# Shaping a helical minibinder against UbiX

The target is the flavin prenyltransferase UbiX from Desulfurobacteriaceae. Its site is formed largely by loops, with exposed hydrophobic side chains bordered by polar and charged ones.

Target sequence: MKRVIVGITGASGSIYGKRIVEVLVANSYLVDIIFSEIGKKVFEYEIGMTVEEFVDSFPREQVTLFSHNDLFALPSSGSYQAIGMIIAPCSAGTLGHIASGTTRNLIHRAADVTLKEKRSLILVLRETPLNRIHIENMLKVNDAGATILPASPGFYGKPQKVDDLVNFVVERALRALTGKEFNLIKNWGE

Starting binder, 65 residues: DPERDNREYAAEIMELAATYSLEERAEVRRDGERALRHHPLPRQRELAREVLRWLDADDRAKGYR

Predicted structure:
């Protein structure tokens, strides 16, 4: 099975990270999850379940939870194979650490490893409005090989419910990472 | 170069941990000790050994131990 690292940070939009993990597991990927300290709190608030409950809902062999404080964990090494990393939601603070090459936690280190190993790094950025520093940081990470994929759902498919908007962003992130279609967005009459 | 990357990352951990509280340093020590004993990657075991040596010396220099 192919492995994906998923970082979940403190921006609003924990549902994006939740749905990305669910779709990856359902499509036979191994998933390593890292919550930032604030990302754990926002996830538990917005989703209404603990991180432990979420992780335990998956087959133990498919999902591994790493502590953001464990700087020695497998994702900190370039020898640990993964096809890439998605950070969803990606906070402006996490973007800043990646852009400056600074490490405060395992998410930042795993992102740095992903870039230096020339693996795909997808940042589902959620921040509004944006200031000049945010925009400059986006330019820096893009130039370093990351994909900036804002949590900006499209309305082309005539969404009828919140899940339609979430699936738009999730489908785009997974296509950017894997090059595959997941068919999360249904046509009219489906 | 994997060995150079490990040395540079060890230095990053040390710089970060130098600003940590006693509680945060204890967490780094616990994680490093677990990695030294059980980590499947030899490079991560060596990383842990290097950081733990530094942490012991830094604790003594700061009067924590």
């Amino acid at each position: 099975m192919k492995r994906v690292i998923v970082g979940i940070t403190g921006a609003s939009g924990s549902i994006y990270g939740k749905r990305i993990v669910e779709v990856l597991v359902a499509n036979s990927y191994l998933v390593d999850i890292i919550f930032s300290e604030i990302g754990k709190k926002v996830f538990e608030y917005e989703i209404g379940m603990t991180v432990e409950e979420f992780v335990d809902s998956f087959p133990r062999e498919q999902v591994t939870l790493f502590s953001h404080n464990d700087l020695f964990a497998l994702p900190s090494s370039g020898s640990y194979q993964a096809i890439g990393m998605i950070i969803a939601p990606c906070s402006a603070g996490t973007l800043g650490h990646i852009a400056s090459g600074t490490t405060r936690n395992l998410i930042h280190r795993a992102a740095d490893v992903t870039l230096k190993e020339k693996r795909s790094l997808i940042l589902v950025l959620r921040e509004t409005p944006l200031n000049r520093i945010h925009i400059e940081n986006m330019l820096k990470v893009n130039d370093a090989g990351a994909t900036i994929l804002p949590a900006s759902p499209g309305f082309y498919g005539k969404p009828q419910k919140v899940d339609d908007l979430v699936n738009f962003v999730v489908e785009r992130a997974l296509r950017a990472l894997t090059g595959k279609e997941f068919n999360l967005i249904k046509n009219w009459g489906e | 170069d994997p060995e150079r990357d490990n040395r540079e990352y060890a230095a990053e951990i040390m710089e970060l941990a130098a600003t940590y509280s006693l509680e945060e340093r204890a967490e780094v020590r616990r994680d490093g000790e677990r990695a030294l004993r059980h980590h499947p990657l030899p490079r991560q075991r060596e990383l842990a050994r290097e950081v733990l040596r530094w942490l012991d010396a830094d604790d003594r220099a700061k009067g924590y131990r």

All structures and outcomes here come from computation rather than measurement.

In the starting model, binder helices 2 and 3 surround target Phe72, and the loop between them covers target Leu74. Helix 1 lies along target Leu71, Thr103 and Arg104. Each trial modifies the best design so far, called the parent sequence.

## Helices 1 and 2 and their neighbours

Trial 1 makes Leu16Asp + Gly32Phe, and the variant is predicted to be a far weaker binder than the parent sequence. Leu16 had rested against target Arg104, and Gly32 had grazed target Phe72. The variant cannot be placed reliably on the target, so lost packing at 16 and crowding at 32 are only possible explanations.

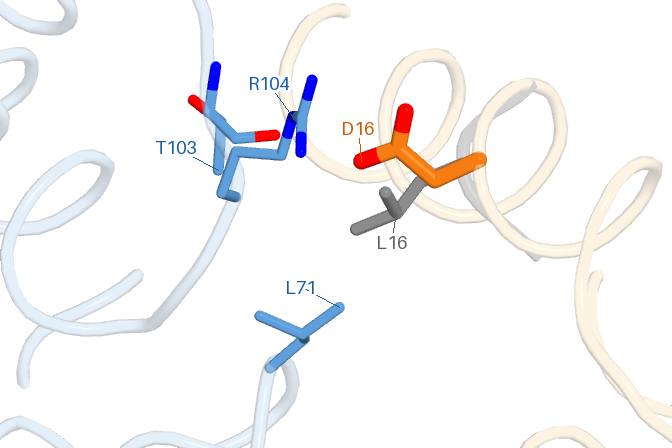
Leu16Asp, overlaid on the earlier pose near target Leu71, Thr103 and Arg104, with the old side chain gray, the new one orange and target residues blue. These views use one predicted model apiece and draw its polar contacts as dashes; the text goes by what most predictions agree on, which may be fewer bonds.

In trial 2, Val28Phe in helix 2 favors predicted binding. Both side chains meet target Phe72, but the larger, aromatic one probably covers it better. Binder Ile13 now reaches that ring too, and Pro40 settles against target Leu74, although binder Glu27 and Gln44 lose hydrogen bonds. Phe28 enters the parent sequence.

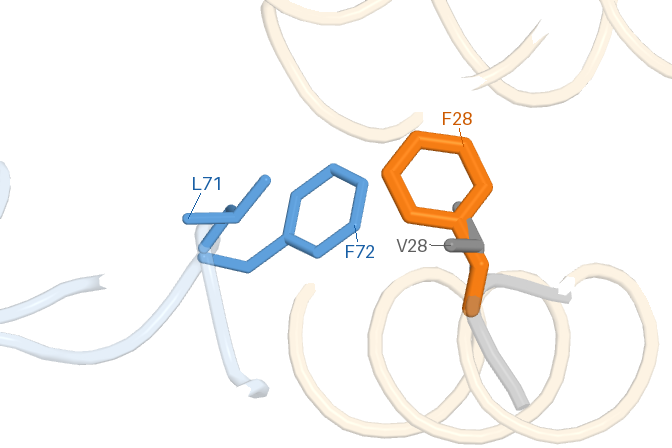
Val28Phe beside target Leu71 and Phe72.

With Leu16His + Pro40Tyr, trial 3, modelled affinity falls sharply. His16 trades packing against target Arg104 for a hydrogen bond to the backbone of target Thr103, while Tyr40, in the loop, keeps proline's contact with target Leu74. Both variants lacking Leu16 fare badly, which suggests that its nonpolar contact matters, though neither isolates it.

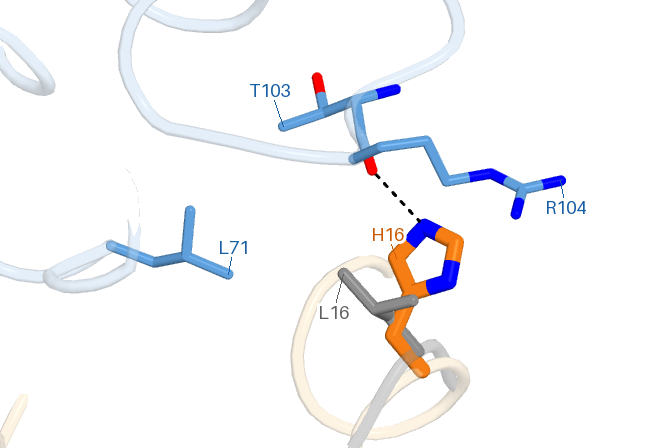
Leu16His with target Leu71, Thr103 and Arg104.

Trial 4 builds Ala35Asn from the parent sequence, and it is predicted to bind about equally well. This helix 2 position still touches target Phe72 and adds a hydrogen bond to target Asp70. Binder Gln44 regains its hydrogen bonds, while Leu41 loses contact with target Ser79. The new bonds may only repay the cost of removing water from polar groups.

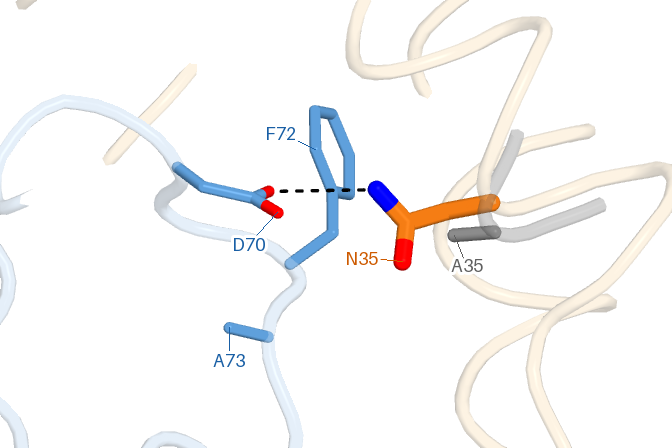
Ala35Asn near target Asp70, Phe72 and Ala73.

Phe28Met + Leu47Phe, trial 5, is computed to be a weaker binder. Both positions, in helices 2 and 3 respectively, stay against target Phe72, but binder Ile13 no longer reaches it. Flexible methionine may support this cluster less well, or the new ring at 47 may distort it.

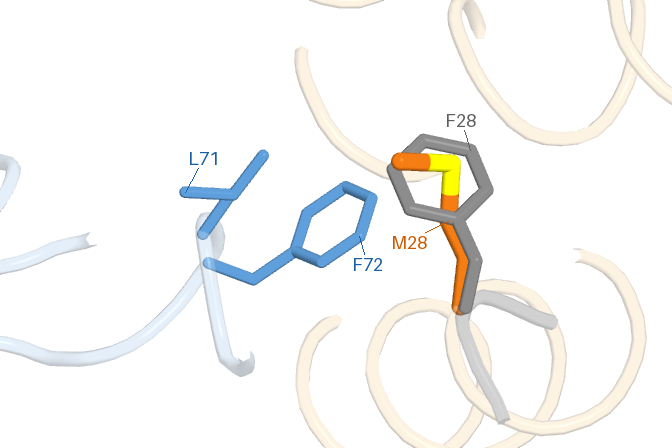
Phe28Met beside target Leu71 and Phe72.

In trial 6, Glu12Gln + Asp31Asn favors binding in the model. In helix 1, Gln12 gives up glutamate's hydrogen bonds to target Thr103. In helix 2, Asn31 removes a negative charge beside target Asp70 and bonds to the backbone of target Asn69, a residue that binder Glu27 also engages again. Relief of repulsion is the likeliest explanation, but the substitutions are not tested separately. Both are carried forward.

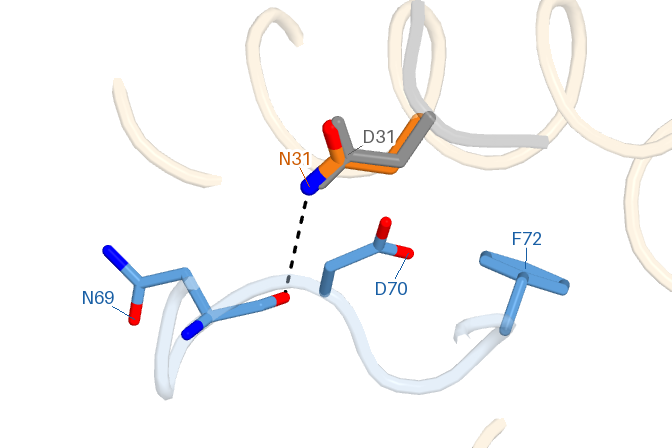
Asp31Asn with target Asn69, Asp70 and Phe72.

## The binder loop and its flanking helices

Trial 7 introduces His39Ser, and predicted affinity increases. Histidine had leaned on target Leu74, which serine hardly reaches. However, binder Leu41 now meets target Tyr80, and Gln44 bonds to the backbone of target Phe72 and Ala73. A smaller residue seems to let its neighbours seat better, outweighing contacts lost by binder Glu27 and Asn31. Ser39 joins the parent sequence.

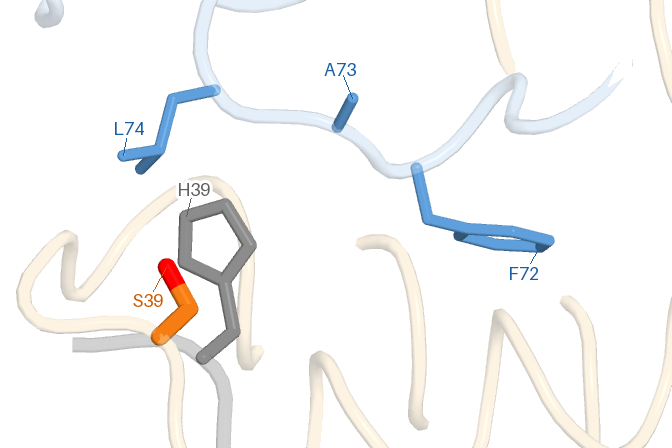
His39Ser near target Phe72, Ala73 and Leu74.

Trial 8 builds Leu47Ile on that new parent sequence, and the variant is expected to be the weaker binder. Either side chain only brushes target Phe72, so the contacts do not explain the loss. Isoleucine's beta branch may be less comfortable in helix 3.

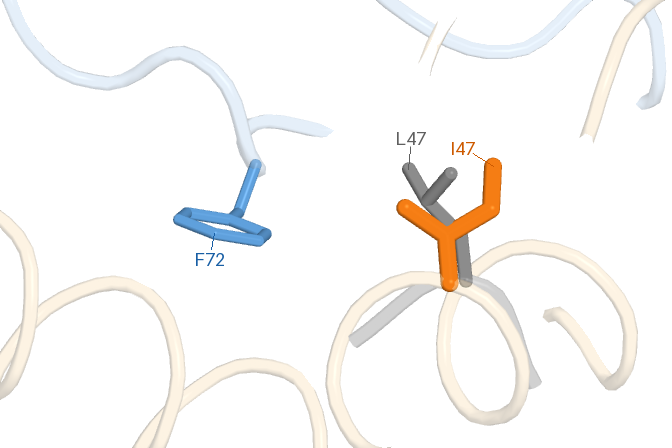
Leu47Ile beside target Phe72.

Arg34Ala + Leu41Phe, trial 9, is modelled as an about equally effective binder. Ala34 abandons the salt bridge from helix 2 to target Asp70, while Phe41 covers target Leu74, Ser79 and Tyr80 as leucine did. The bridge may be dispensable, or the larger ring may compensate for its loss.

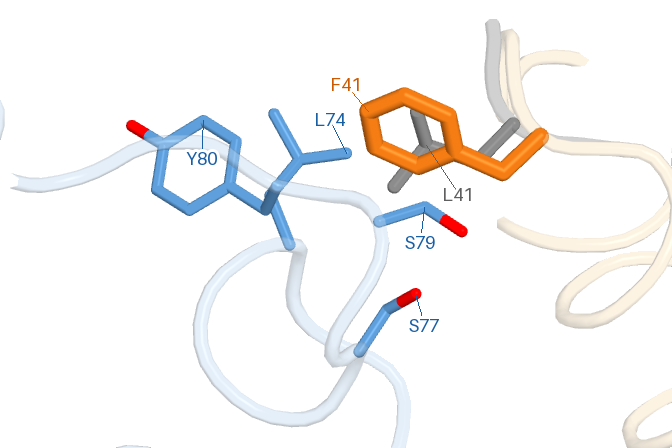
Leu41Phe with target Leu74, Ser77, Ser79 and Tyr80.

In trial 10, Ser39Tyr in the loop strongly disfavors predicted binding. Where serine made little contact, tyrosine bonds to target Asp70 and lies against target Phe72, Ala73 and Leu74. Yet binder Pro40 loses target Leu74, and Gln44 loses its bond to the backbone of target Ala73. As with histidine, bulk here appears to hold neighbouring residues off the surface.

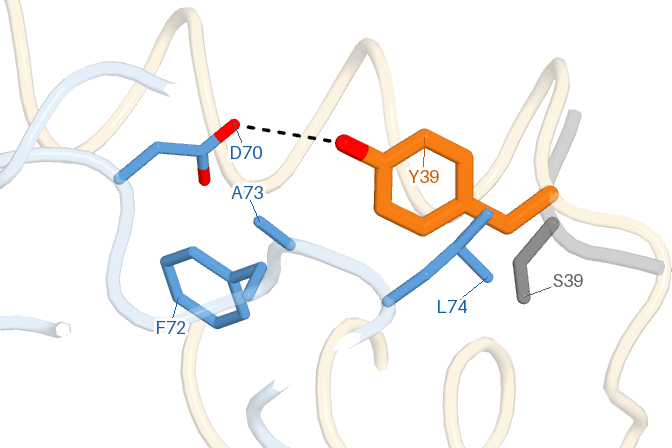
Ser39Tyr among target Asp70, Phe72, Ala73 and Leu74.

With Leu41Arg, trial 11, computed affinity decreases. Arginine keeps the contacts with target Leu74 and Tyr80 and bonds to the backbone of target Ser79, and binder Tyr9, Glu27 and Asn31 gain contacts. The loss is therefore not evident from the contacts, but partly burying a charge is plausibly costly on a patch that accepts leucine or phenylalanine.

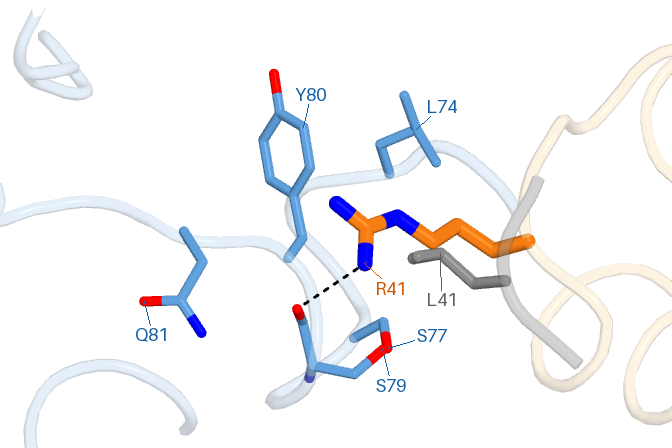
Leu41Arg near target Leu74, Ser79 and Tyr80.

Trial 12 builds Arg43Gln at the start of helix 3, and predicted binding is neither stronger nor weaker. Arginine's hydrogen bond to target Ser79 gives way to a glancing contact, suggesting that the bond contributes little.

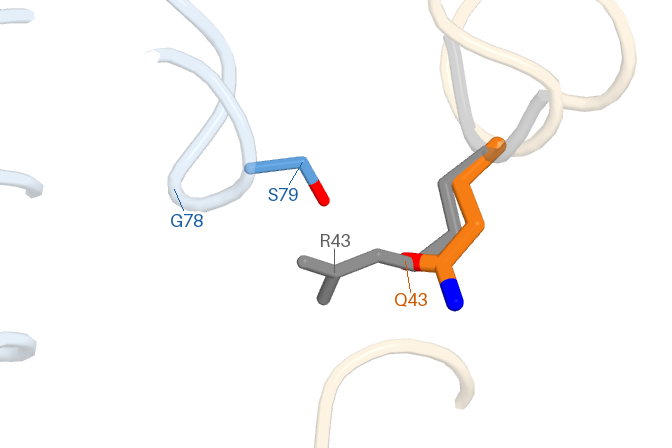
Arg43Gln beside target Gly78 and Ser79.

Arg43Tyr, trial 13, is expected to bind about as well as the parent sequence. Tyrosine also loses the bond and only skims target Ser79. With charged, neutral polar and aromatic residues all tolerated, this looks like a peripheral position.

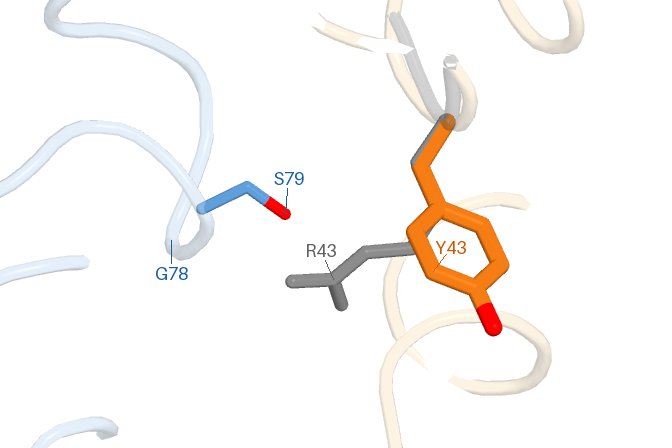
Arg43Tyr beside target Gly78 and Ser79.

## Helix 2 opposite target Asn69 and Phe72

In trial 14, Phe28Asp disfavors modelled binding. The ring that lay against target Phe72 becomes a short carboxylate that scarcely reaches it or target Asn69. Binder Tyr9 and Asn31 gain contacts, while Leu41 and Gln44 lose some. Together with the valine and methionine results, this points to a preference for a broad aromatic surface at 28.

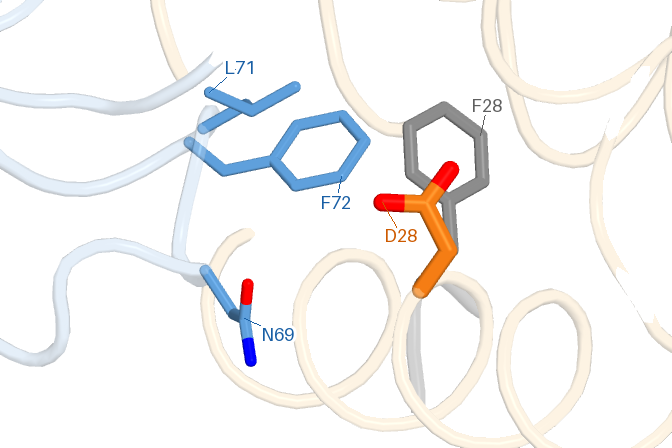
Phe28Asp with target Asn69, Leu71 and Phe72.

Trial 15 makes Glu27Gln, and predicted affinity is maintained. Glutamate only grazes target Ser67 and Asn69, and glutamine just brushes the latter, so the charge seems to matter little.

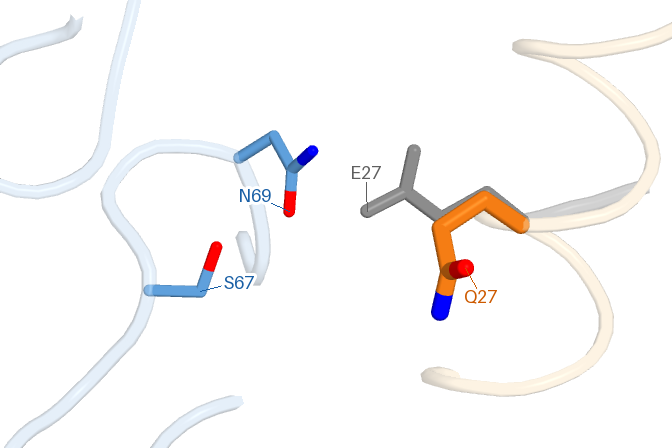
Glu27Gln near target Ser67 and Asn69.

Trial 16 builds Glu27Ala from the parent sequence, and computed binding is essentially unchanged. Alanine replaces those faint contacts with no persistent one, which supports the view that this side chain adds little to the interface.

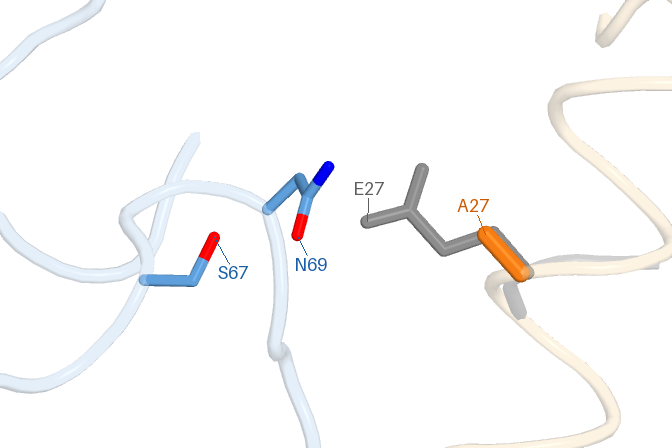
Glu27Ala near target Ser67 and Asn69.

## The whole interface

The best design comes from trial 7 and carries Glu12Gln + Val28Phe + Asp31Asn + His39Ser. It is predicted to bind far better than the starting design, with a confidently modelled interface.

Final sequence: DPERDNREYAAQIMELAATYSLEERAEFRRNGERALRHSPLPRQRELAREVLRWLDADDRAKGYR

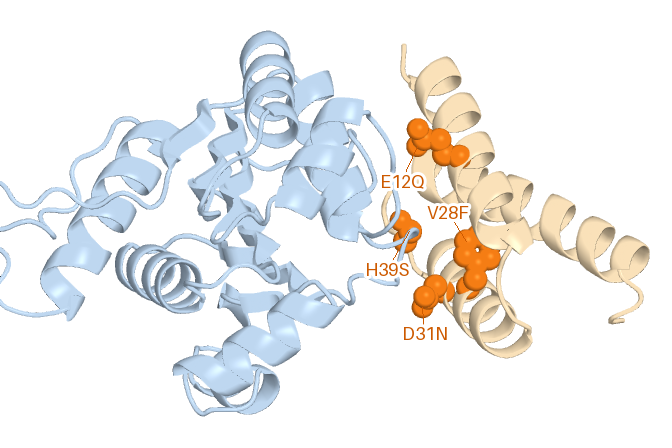
The final complex, with the target pale blue, the binder pale orange and side chains that differ from the start as orange spheres.

The predictions favor a hydrophobic enclosure for target Phe72, with an aromatic residue at binder position 28 supported by Ile13, Ala35, Ala48 and Val51. Over target Leu74 and Tyr80, they favor a loop with a small residue at 39, Pro40 retained and a sizeable nonpolar residue at 41, leaving Gln44 able to bond to the target backbone.

In helix 1, Leu16 against target Arg104 appears worth keeping. Binder Asp5 forms salt bridges with target Arg109 and Lys116, and Tyr9 bonds to the backbone of target Leu71, though neither is varied here. Neutral amides at binder positions 12 and 31 are favored as a pair, while 27 and 43 tolerate change.

The models argue against bulk at binder position 39, aspartate at 28, arginine at 41, isoleucine at 47 and, probably, an acid facing target Asp70. An extra hydrogen bond is no guarantee of better predicted binding on this surface, where good nonpolar packing and room for neighbouring residues seem to count for more.